# Recognition of a DNA primase-helicase subunit by a nanobody

The target is a DNA primase-helicase subunit, part of the DNA replication machinery; the sequence used here may represent just one domain.

Target sequence: MVETILAQLLGNSDYFTKVWPYMNDSYFDQGPAKTLFKEIKKHVNEYNAVPSKNALSIALDNSTLSEVEHQGAKELLSSLNAGPEDQEWLVKETEKYVQKAAMYNATSKIIEIQTNADLPVEQQNRKLPGIGAIPGYHA

Starting nanobody (VHH): QVQLAESGGGLVQPGGSLRLSCSASGGMGSWKPMGWYRQAPGKQRELVASIPIVHLMKTNYADSVKGRFTISRDNVEKRVYLEMNNLKPEDTAVYYCNAALGFTIYWGQGTQVTVSS

The two are predicted to dock like this:
Amino acid sequence: MVETILAQLLGNSDYFTKVWPYMNDSYFDQGPAKTLFKEIKKHVNEYNAVPSKNALSIALDNSTLSEVEHQGAKELLSSLNAGPEDQEWLVKETEKYVQKAAMYNATSKIIEIQTNADLPVEQQNRKLPGIGAIPGYHA
Amino acid sequence: QVQLAESGGGLVQPGGSLRLSCSASGGMGSWKPMGWYRQAPGKQRELVASIPIVHLMKTNYADSVKGRFTISRDNVEKRVYLEMNNLKPEDTAVYYCNAALGFTIYWGQGTQVTVSS
């Protein structure tokens, strides 16, 4: 779904118009997709327009990326293809993706708190105690 | 060159109401309205209301304006409106509409809304 979102943002102006106000960096895991999305967002903020794939490729070359980040982002960009898709289907599937990403982000924060709480008690002043200390937790 | 224009701003007392309007030169024809934004002094421009999409309607308003502001379209006149009710001093800002033509976003010049006693 991530590749479809990026491809359609770049190649489908009807999709871009509907989805762009709701898109956020946090919906993308660390990696090539997040890198590409950040560059697209930067271009839209600066020029009020979606970049072409060529403009985005040039932006990647001019950015301060590690060799691994640059390689991964360039490979993903070259694979993107905005095939014809039903507009209503695209928007619904995008919403499902965003809702799942938002839920994952919230769940990951809870697990981080629980993992810290499993550390030895002698380190408790820097870590939260057990699950019972999580706000809103109940048995 | 195509231009968006906002109208309907002004000075209003707390609790008052205003209706903002957005139009394009030559009408809204092939334009795809995106939403209303605002920028208070010393702050970044923020989304206030966006044109609803089917399943993202829950997030088409900023939390600070939910229940008080309503975005709407007039398909006959090809205009976009922002109805602002129960206005608060915190709503003081320059309000902008934006719309897309293809892959390009266009912004209006802005209309000042001031909420003060």

The site is largely helical. It runs from target L9 to Y22, mixing aromatic and charged side chains, and is flanked by the N48–V50 loop and by the helix bearing V91 and E95. Both chains are numbered sequentially, without an antibody numbering scheme.

All structures and binding effects described here are computed, and none has been measured experimentally. Each variant is made from the current lead, initially the starting nanobody.

## The CDR1 salt bridge and the CDR3 contacts

K32Q/T104F is predicted to leave binding about the same, so the current lead is retained. Binder K32 forms a salt bridge with target D14, which neutral glutamine gives up while still resting against T17. Binder F104 settles against target A49, which threonine only grazed. A loss and a gain may cancel, or both may matter little.

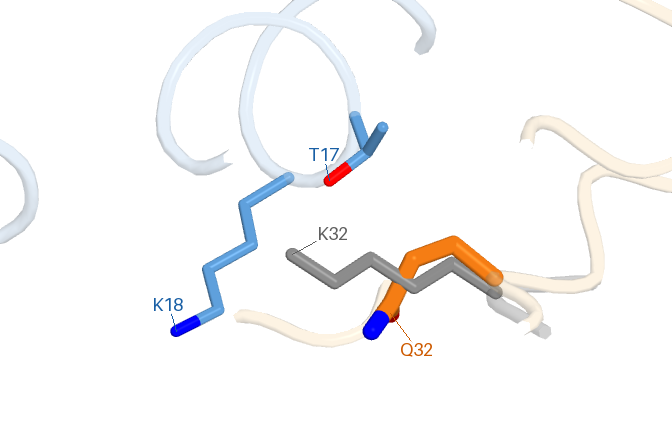
K32Q near target T17 and K18, with the old binder overlaid on the new pose; the old side chain is gray, the new one orange and target residues blue. These views use one predicted model apiece and draw its polar contacts as dashes; the description keeps to bonds found in a majority of the models.

H55W/F103Q is predicted to impair binding severely. In the current lead, F103 nestles among target L10, G11, N12, S13, F16 and V50, and its backbone hydrogen-bonds to that of V50. Binder H55 only brushes target E95. The variant cannot be placed reliably, but exchanging a well-surrounded aromatic ring for a polar amide seems the likelier cause.

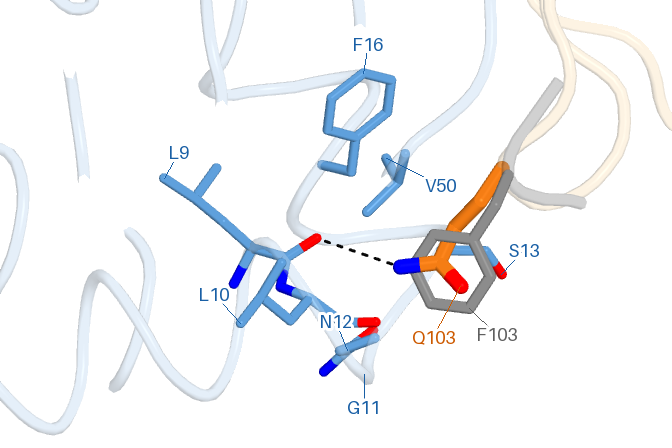
F103Q among target L10, G11, N12, S13, F16 and V50.

With F103I/I105E, predicted affinity is far lower. Binder I105 lies against target F16 and N48, pairing backbone to backbone with N48. Glutamate would bring a charge beside the target's nonpolar ring, while isoleucine at binder position 103 lacks phenylalanine's broad, flat face. No dependable complex emerges, and either substitution could be responsible.

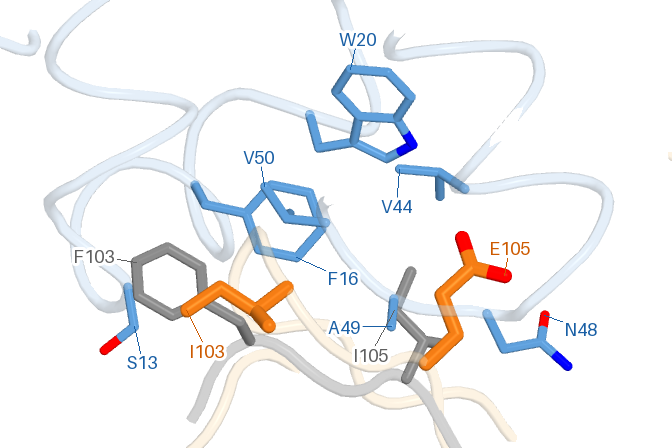
F103I/I105E overlaid on the earlier pose, near target F16, W20, N48 and V50.

L56P/F103I is expected to hurt badly. Besides removing the binder's F103 ring, it replaces L56, the CDR2 side chain that leans on target E95. Proline also restricts the backbone and could reshape that loop. With the variant's placement uncertain, the two effects cannot be separated.

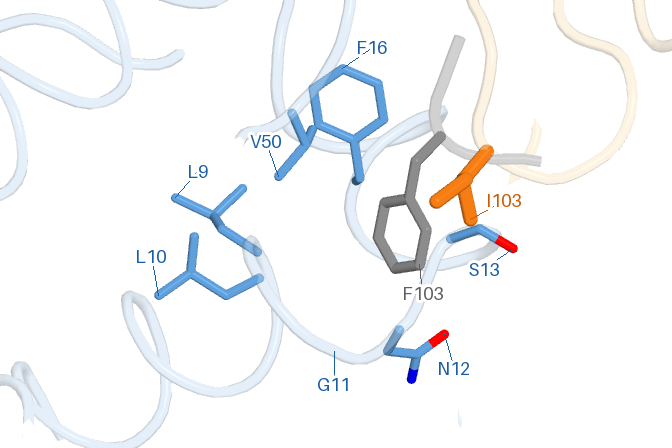
F103I superimposed on the earlier pose, beside target L10, S13, F16 and V50.

The L56K/G102R variant is predicted to bind much more weakly, and its contacts are unresolved. Lysine might seem a good partner for target E95, but it puts a charge where leucine offered a nonpolar surface. Binder G102 only skims target S13 and T17; arginine there may crowd the helix or disfavor a turn that glycine allows.

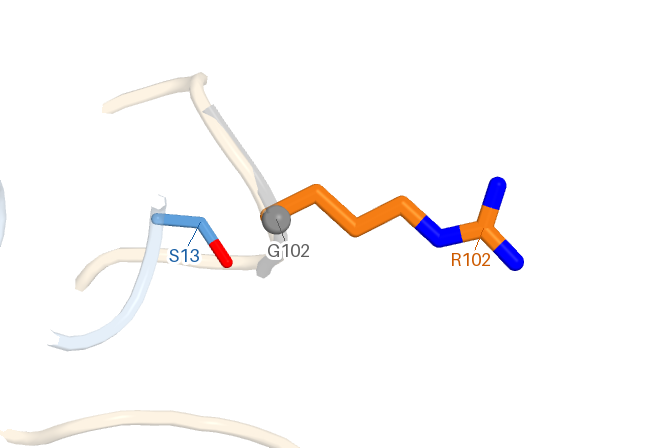
G102R next to target S13.

K32R/P52F is expected to hurt binding. Arginine preserves the positive charge that binder K32 presents to target D14, although with different reach and geometry. Binder P52 has only glancing contact with target Y22, and phenylalanine adds bulk while releasing a backbone constraint. No reliable arrangement is found, and the contacts do not explain the loss.

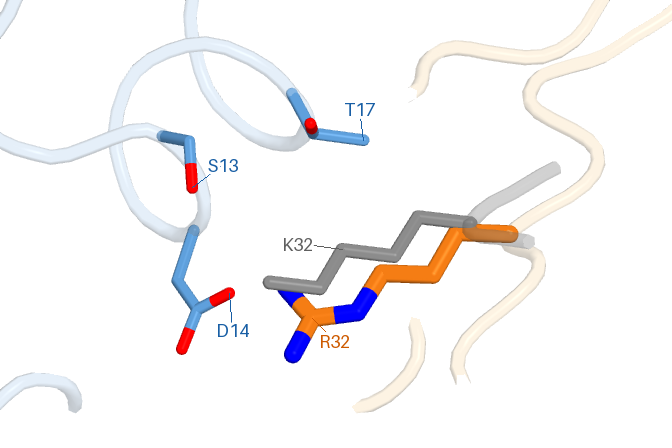
K32R overlaid on the earlier pose, with target S13, D14 and T17.

Predicted affinity is much lower for L56V/F103Q, which has no well-defined binding mode. Valine shortens the binder side chain that meets target E95, and glutamine again removes the ring beside target F16 and V50. F103Q has now fared poorly with different partners, which suggests that the ring matters, without isolating its effect.

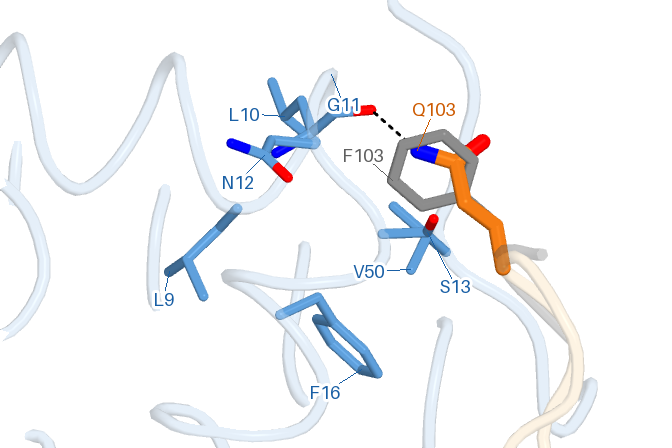
F103Q with the target's L9–S13 stretch, F16 and V50.

H55D/I105S is predicted to impair binding greatly. Serine is too small and polar to reproduce binder I105's contact with target F16, and aspartate at binder position 55 could be repelled by target E95. Both explanations are inferred from the current lead, because the variant's own contacts are uncertain.

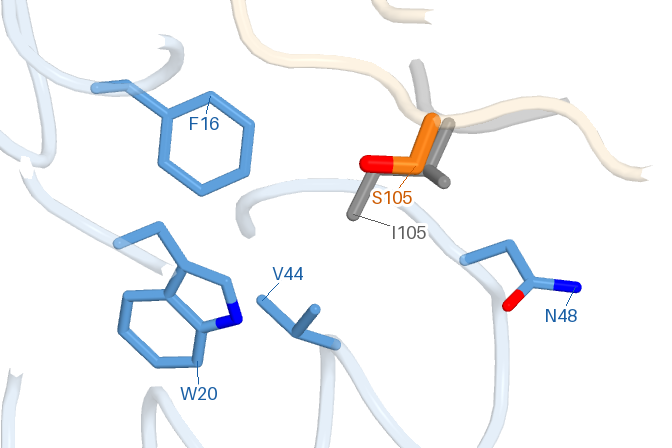
I105S set onto the earlier pose, near target F16, W20, V44 and N48.

## Around target P21 and Y22

P33G/I51L is predicted to bind far more weakly, with no trustworthy placement. Direct contacts offer little explanation: binder P33 has no consistent target partner, and I51 scarcely reaches target Y22. Glycine's flexibility or leucine's different branching may disturb neighbors such as binder M34, which covers target T17, W20 and P21.

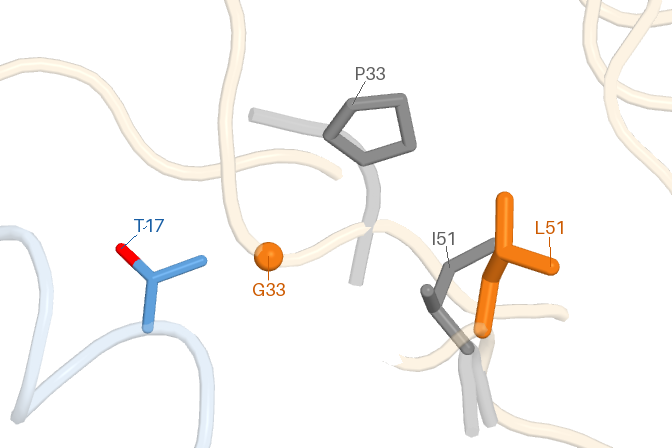
P33G/I51L overlaid on the earlier pose, with target T17.

S50L/I53V is predicted to improve binding and becomes the current lead. Binder S50 loses its hydrogen bond to target Y22, and leucine instead lies against both P21 and Y22. The shorter binder V53 keeps its contact with target K18 but withdraws from Y22, while binder M34 loses touch with target W20. Nonpolar contact with the proline and tyrosine rings may outweigh these losses, or the trimmed position 53 may simply fit better.

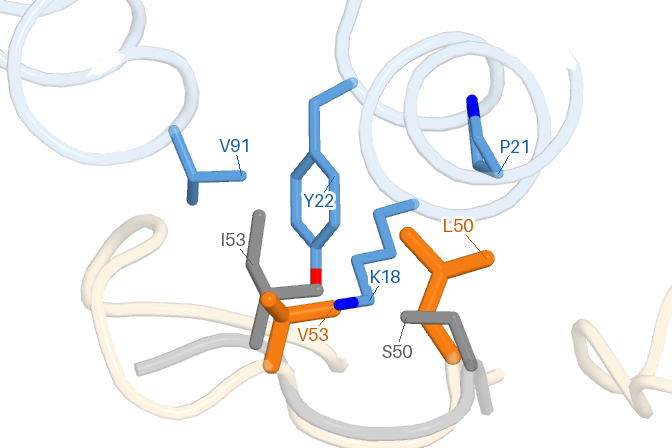
S50L/I53V beside target K18, P21, Y22 and V91.

## The F16–K18 surface and the E95 helix

On this new background, A100N/I105Q is expected to hurt substantially. The methyl group of binder A100 sits against target T17, where asparagine would need more room and hydrogen-bond partners. Glutamine makes binder position 105 polar beside target F16. Either could spoil the fit, though the modelled complex is too uncertain to show how.

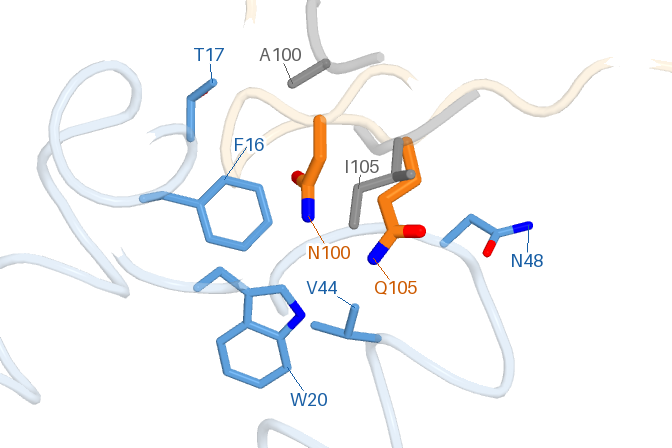
A100N/I105Q superimposed on the earlier pose, near target F16, T17, W20 and N48.

For L56K/M57I, predicted affinity is sharply lower and no clear pose emerges. In the current lead, L56 is tucked against target Y22, V91 and E95, a partly nonpolar setting where lysine's charge may be costly to bury. Binder M57 makes a backbone hydrogen bond to target E95. Isoleucine could in principle keep it, but its branching might shift the backbone.

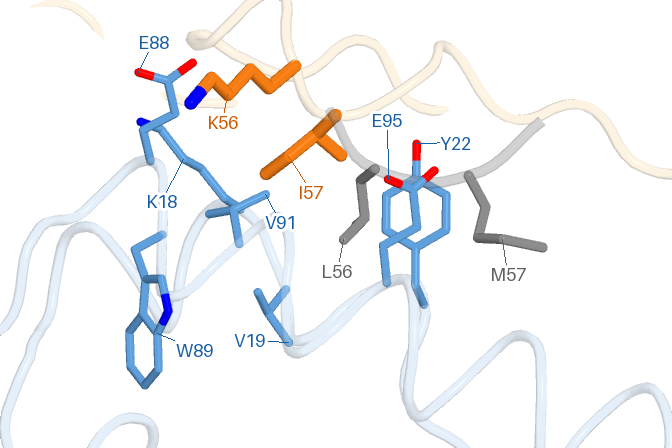
L56K/M57I overlaid on the earlier pose, with target Y22, V91 and E95 among its neighbors.

V53M/A100W is predicted to impair binding heavily. Both substitutions enlarge compact binder side chains that already meet the helix, V53 at target K18 and A100 at target T17. Crowding is a plausible cause, especially from tryptophan, although the new contacts cannot be established.

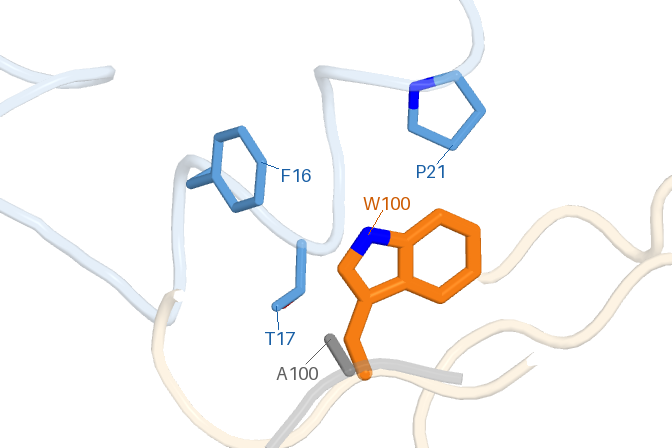
A100W near target F16, T17 and P21.

The V53Y/I105K variant is predicted to bind much more weakly and lacks a settled orientation. Tyrosine brings a large ring toward target K18, and lysine brings a charge toward target F16. Acidic, basic and neutral polar replacements of binder I105 have all accompanied large losses, consistent with a need for nonpolar contact there.

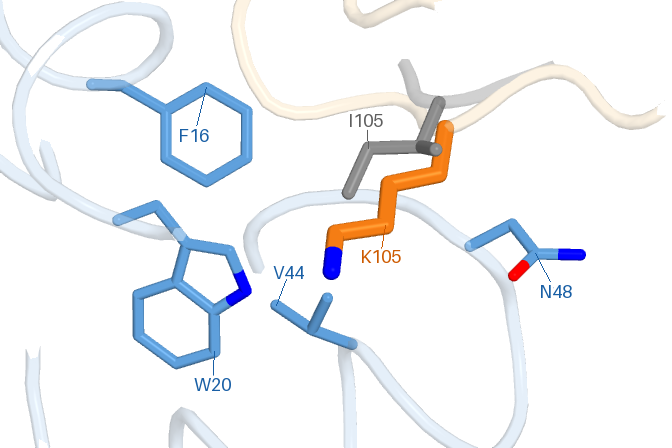
I105K set onto the earlier pose, beside target F16, W20, V44 and N48.

## CDR2 between target Y22 and E95

L50T/L56T is expected to hurt severely. The binder's leucines supply nonpolar surface, L50 to target P21 and Y22, and L56 to target Y22, V91 and E95. Threonine is shorter, more polar and branched close to the backbone, so it may suit either position poorly. Without a credible pose, the loss cannot be assigned to one of them.

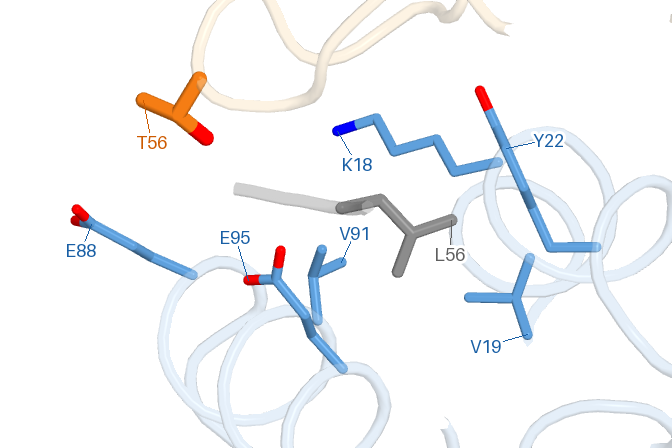
L56T overlaid on the earlier pose, near target Y22, V91 and E95.

L50G/H55G is predicted to bind more tightly and becomes the current lead, with V53 retained. Binder G50 gives up leucine's packing and only grazes target Y22. Binder H55 had just faint contact with target E88, V91 and E95, and G55 still brushes E95.

The gains appear elsewhere: binder M34 regains target W20, framework L47 meets target P21, and binder I51 forms a backbone hydrogen bond to target Y22. Removing side chains may let this face of the nanobody settle closer, though neither glycine can be credited alone. Since leucine is evidently dispensable at position 50 here, the preceding loss may owe more to L56T.

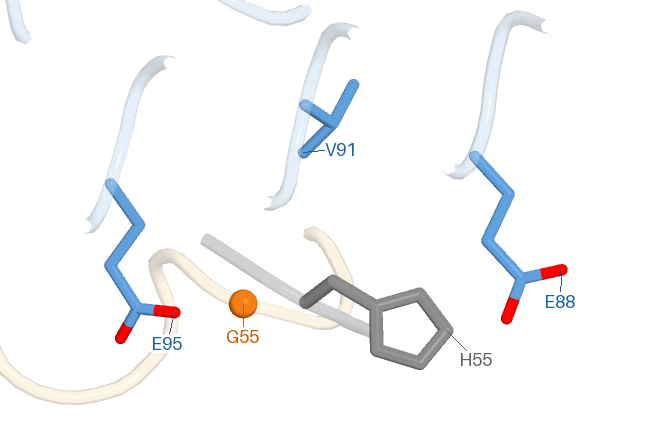
H55G beside target E88, V91 and E95.

With G55P/L56K, predicted affinity is far lower and the binding geometry is undefined. Proline replaces the most flexible residue with the most constrained, while lysine displaces the binder leucine lying against target Y22, V91 and E95. Every variant containing L56K has fared badly, suggesting that the nearby glutamate does not compensate for lost nonpolar contact.

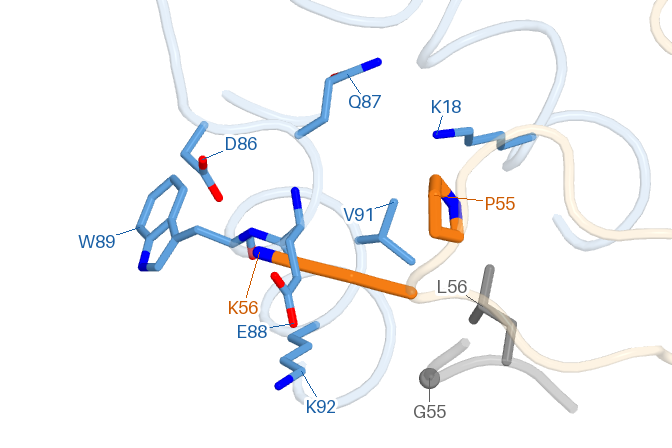
G55P/L56K superimposed on the earlier pose, near target K18, E88, W89 and V91.

## The aromatic surface at target F16 and W20

M34Y/F103L is predicted to impair binding greatly, leaving the current lead in place. Flexible binder M34 spans target T17, W20 and P21, where a rigid tyrosine may not fit. Leucine keeps binder position 103 hydrophobic but offers less surface to target F16 and V50. The variant cannot be positioned with confidence, so both explanations remain open.

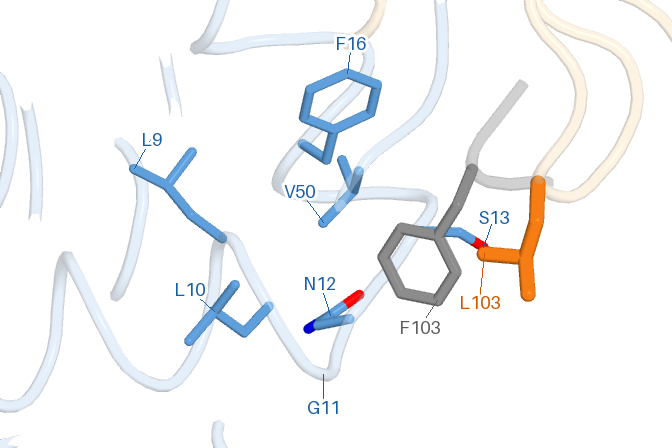
F103L overlaid on the earlier pose, among target L10, S13, F16 and V50.

## The interface as a whole

The best design overall carries S50G/I53V/H55G relative to the starting nanobody. Its predicted affinity is much higher than at the start, and confidence in its modelled interface is moderate.

Final sequence: QVQLAESGGGLVQPGGSLRLSCSASGGMGSWKPMGWYRQAPGKQRELVAGIPVVGLMKTNYADSVKGRFTISRDNVEKRVYLEMNNLKPEDTAVYYCNAALGFTIYWGQGTQVTVSS

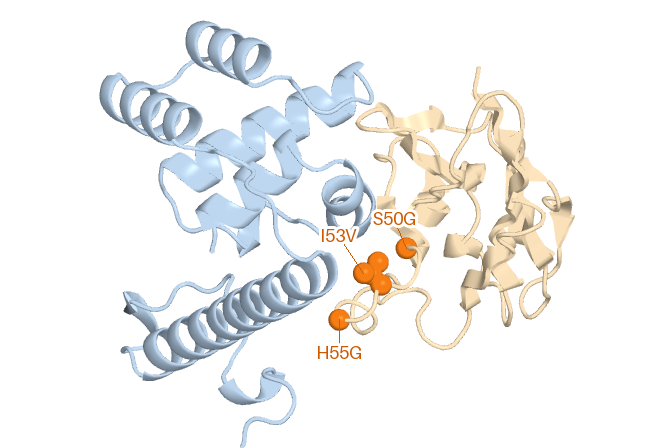
The final complex, with the target pale blue, the binder pale orange and side chains that differ from the start shown as orange spheres.

The predictions favor a CDR3 that presents aromatic F103 and nonpolar I105 to target F16, with backbone hydrogen bonds to target V50 and N48. The best design also keeps small A100 against target T17 and a hydrogen bond from W107 to target N48. In CDR1, pliable M34 covers target T17, W20 and P21. Binder K32 pairs with target D14, although that salt bridge appears replaceable.

In CDR2, the predictions favor leucine at position 56 against target Y22, V91 and E95, compact valine at 53 against target K18, and glycines at 50 and 55. In this arrangement, binder L47 reaches target P21, while binder N60 and a backbone hydrogen bond from I51 engage target Y22.

Because substitutions always come in pairs, preferences at single positions remain inferences. With that limit, the predictions argue against removing the ring at binder position 103, placing polar or charged residues at 105, shortening or charging 56, adding bulk at 53 or 100, and introducing proline at 55 or 56.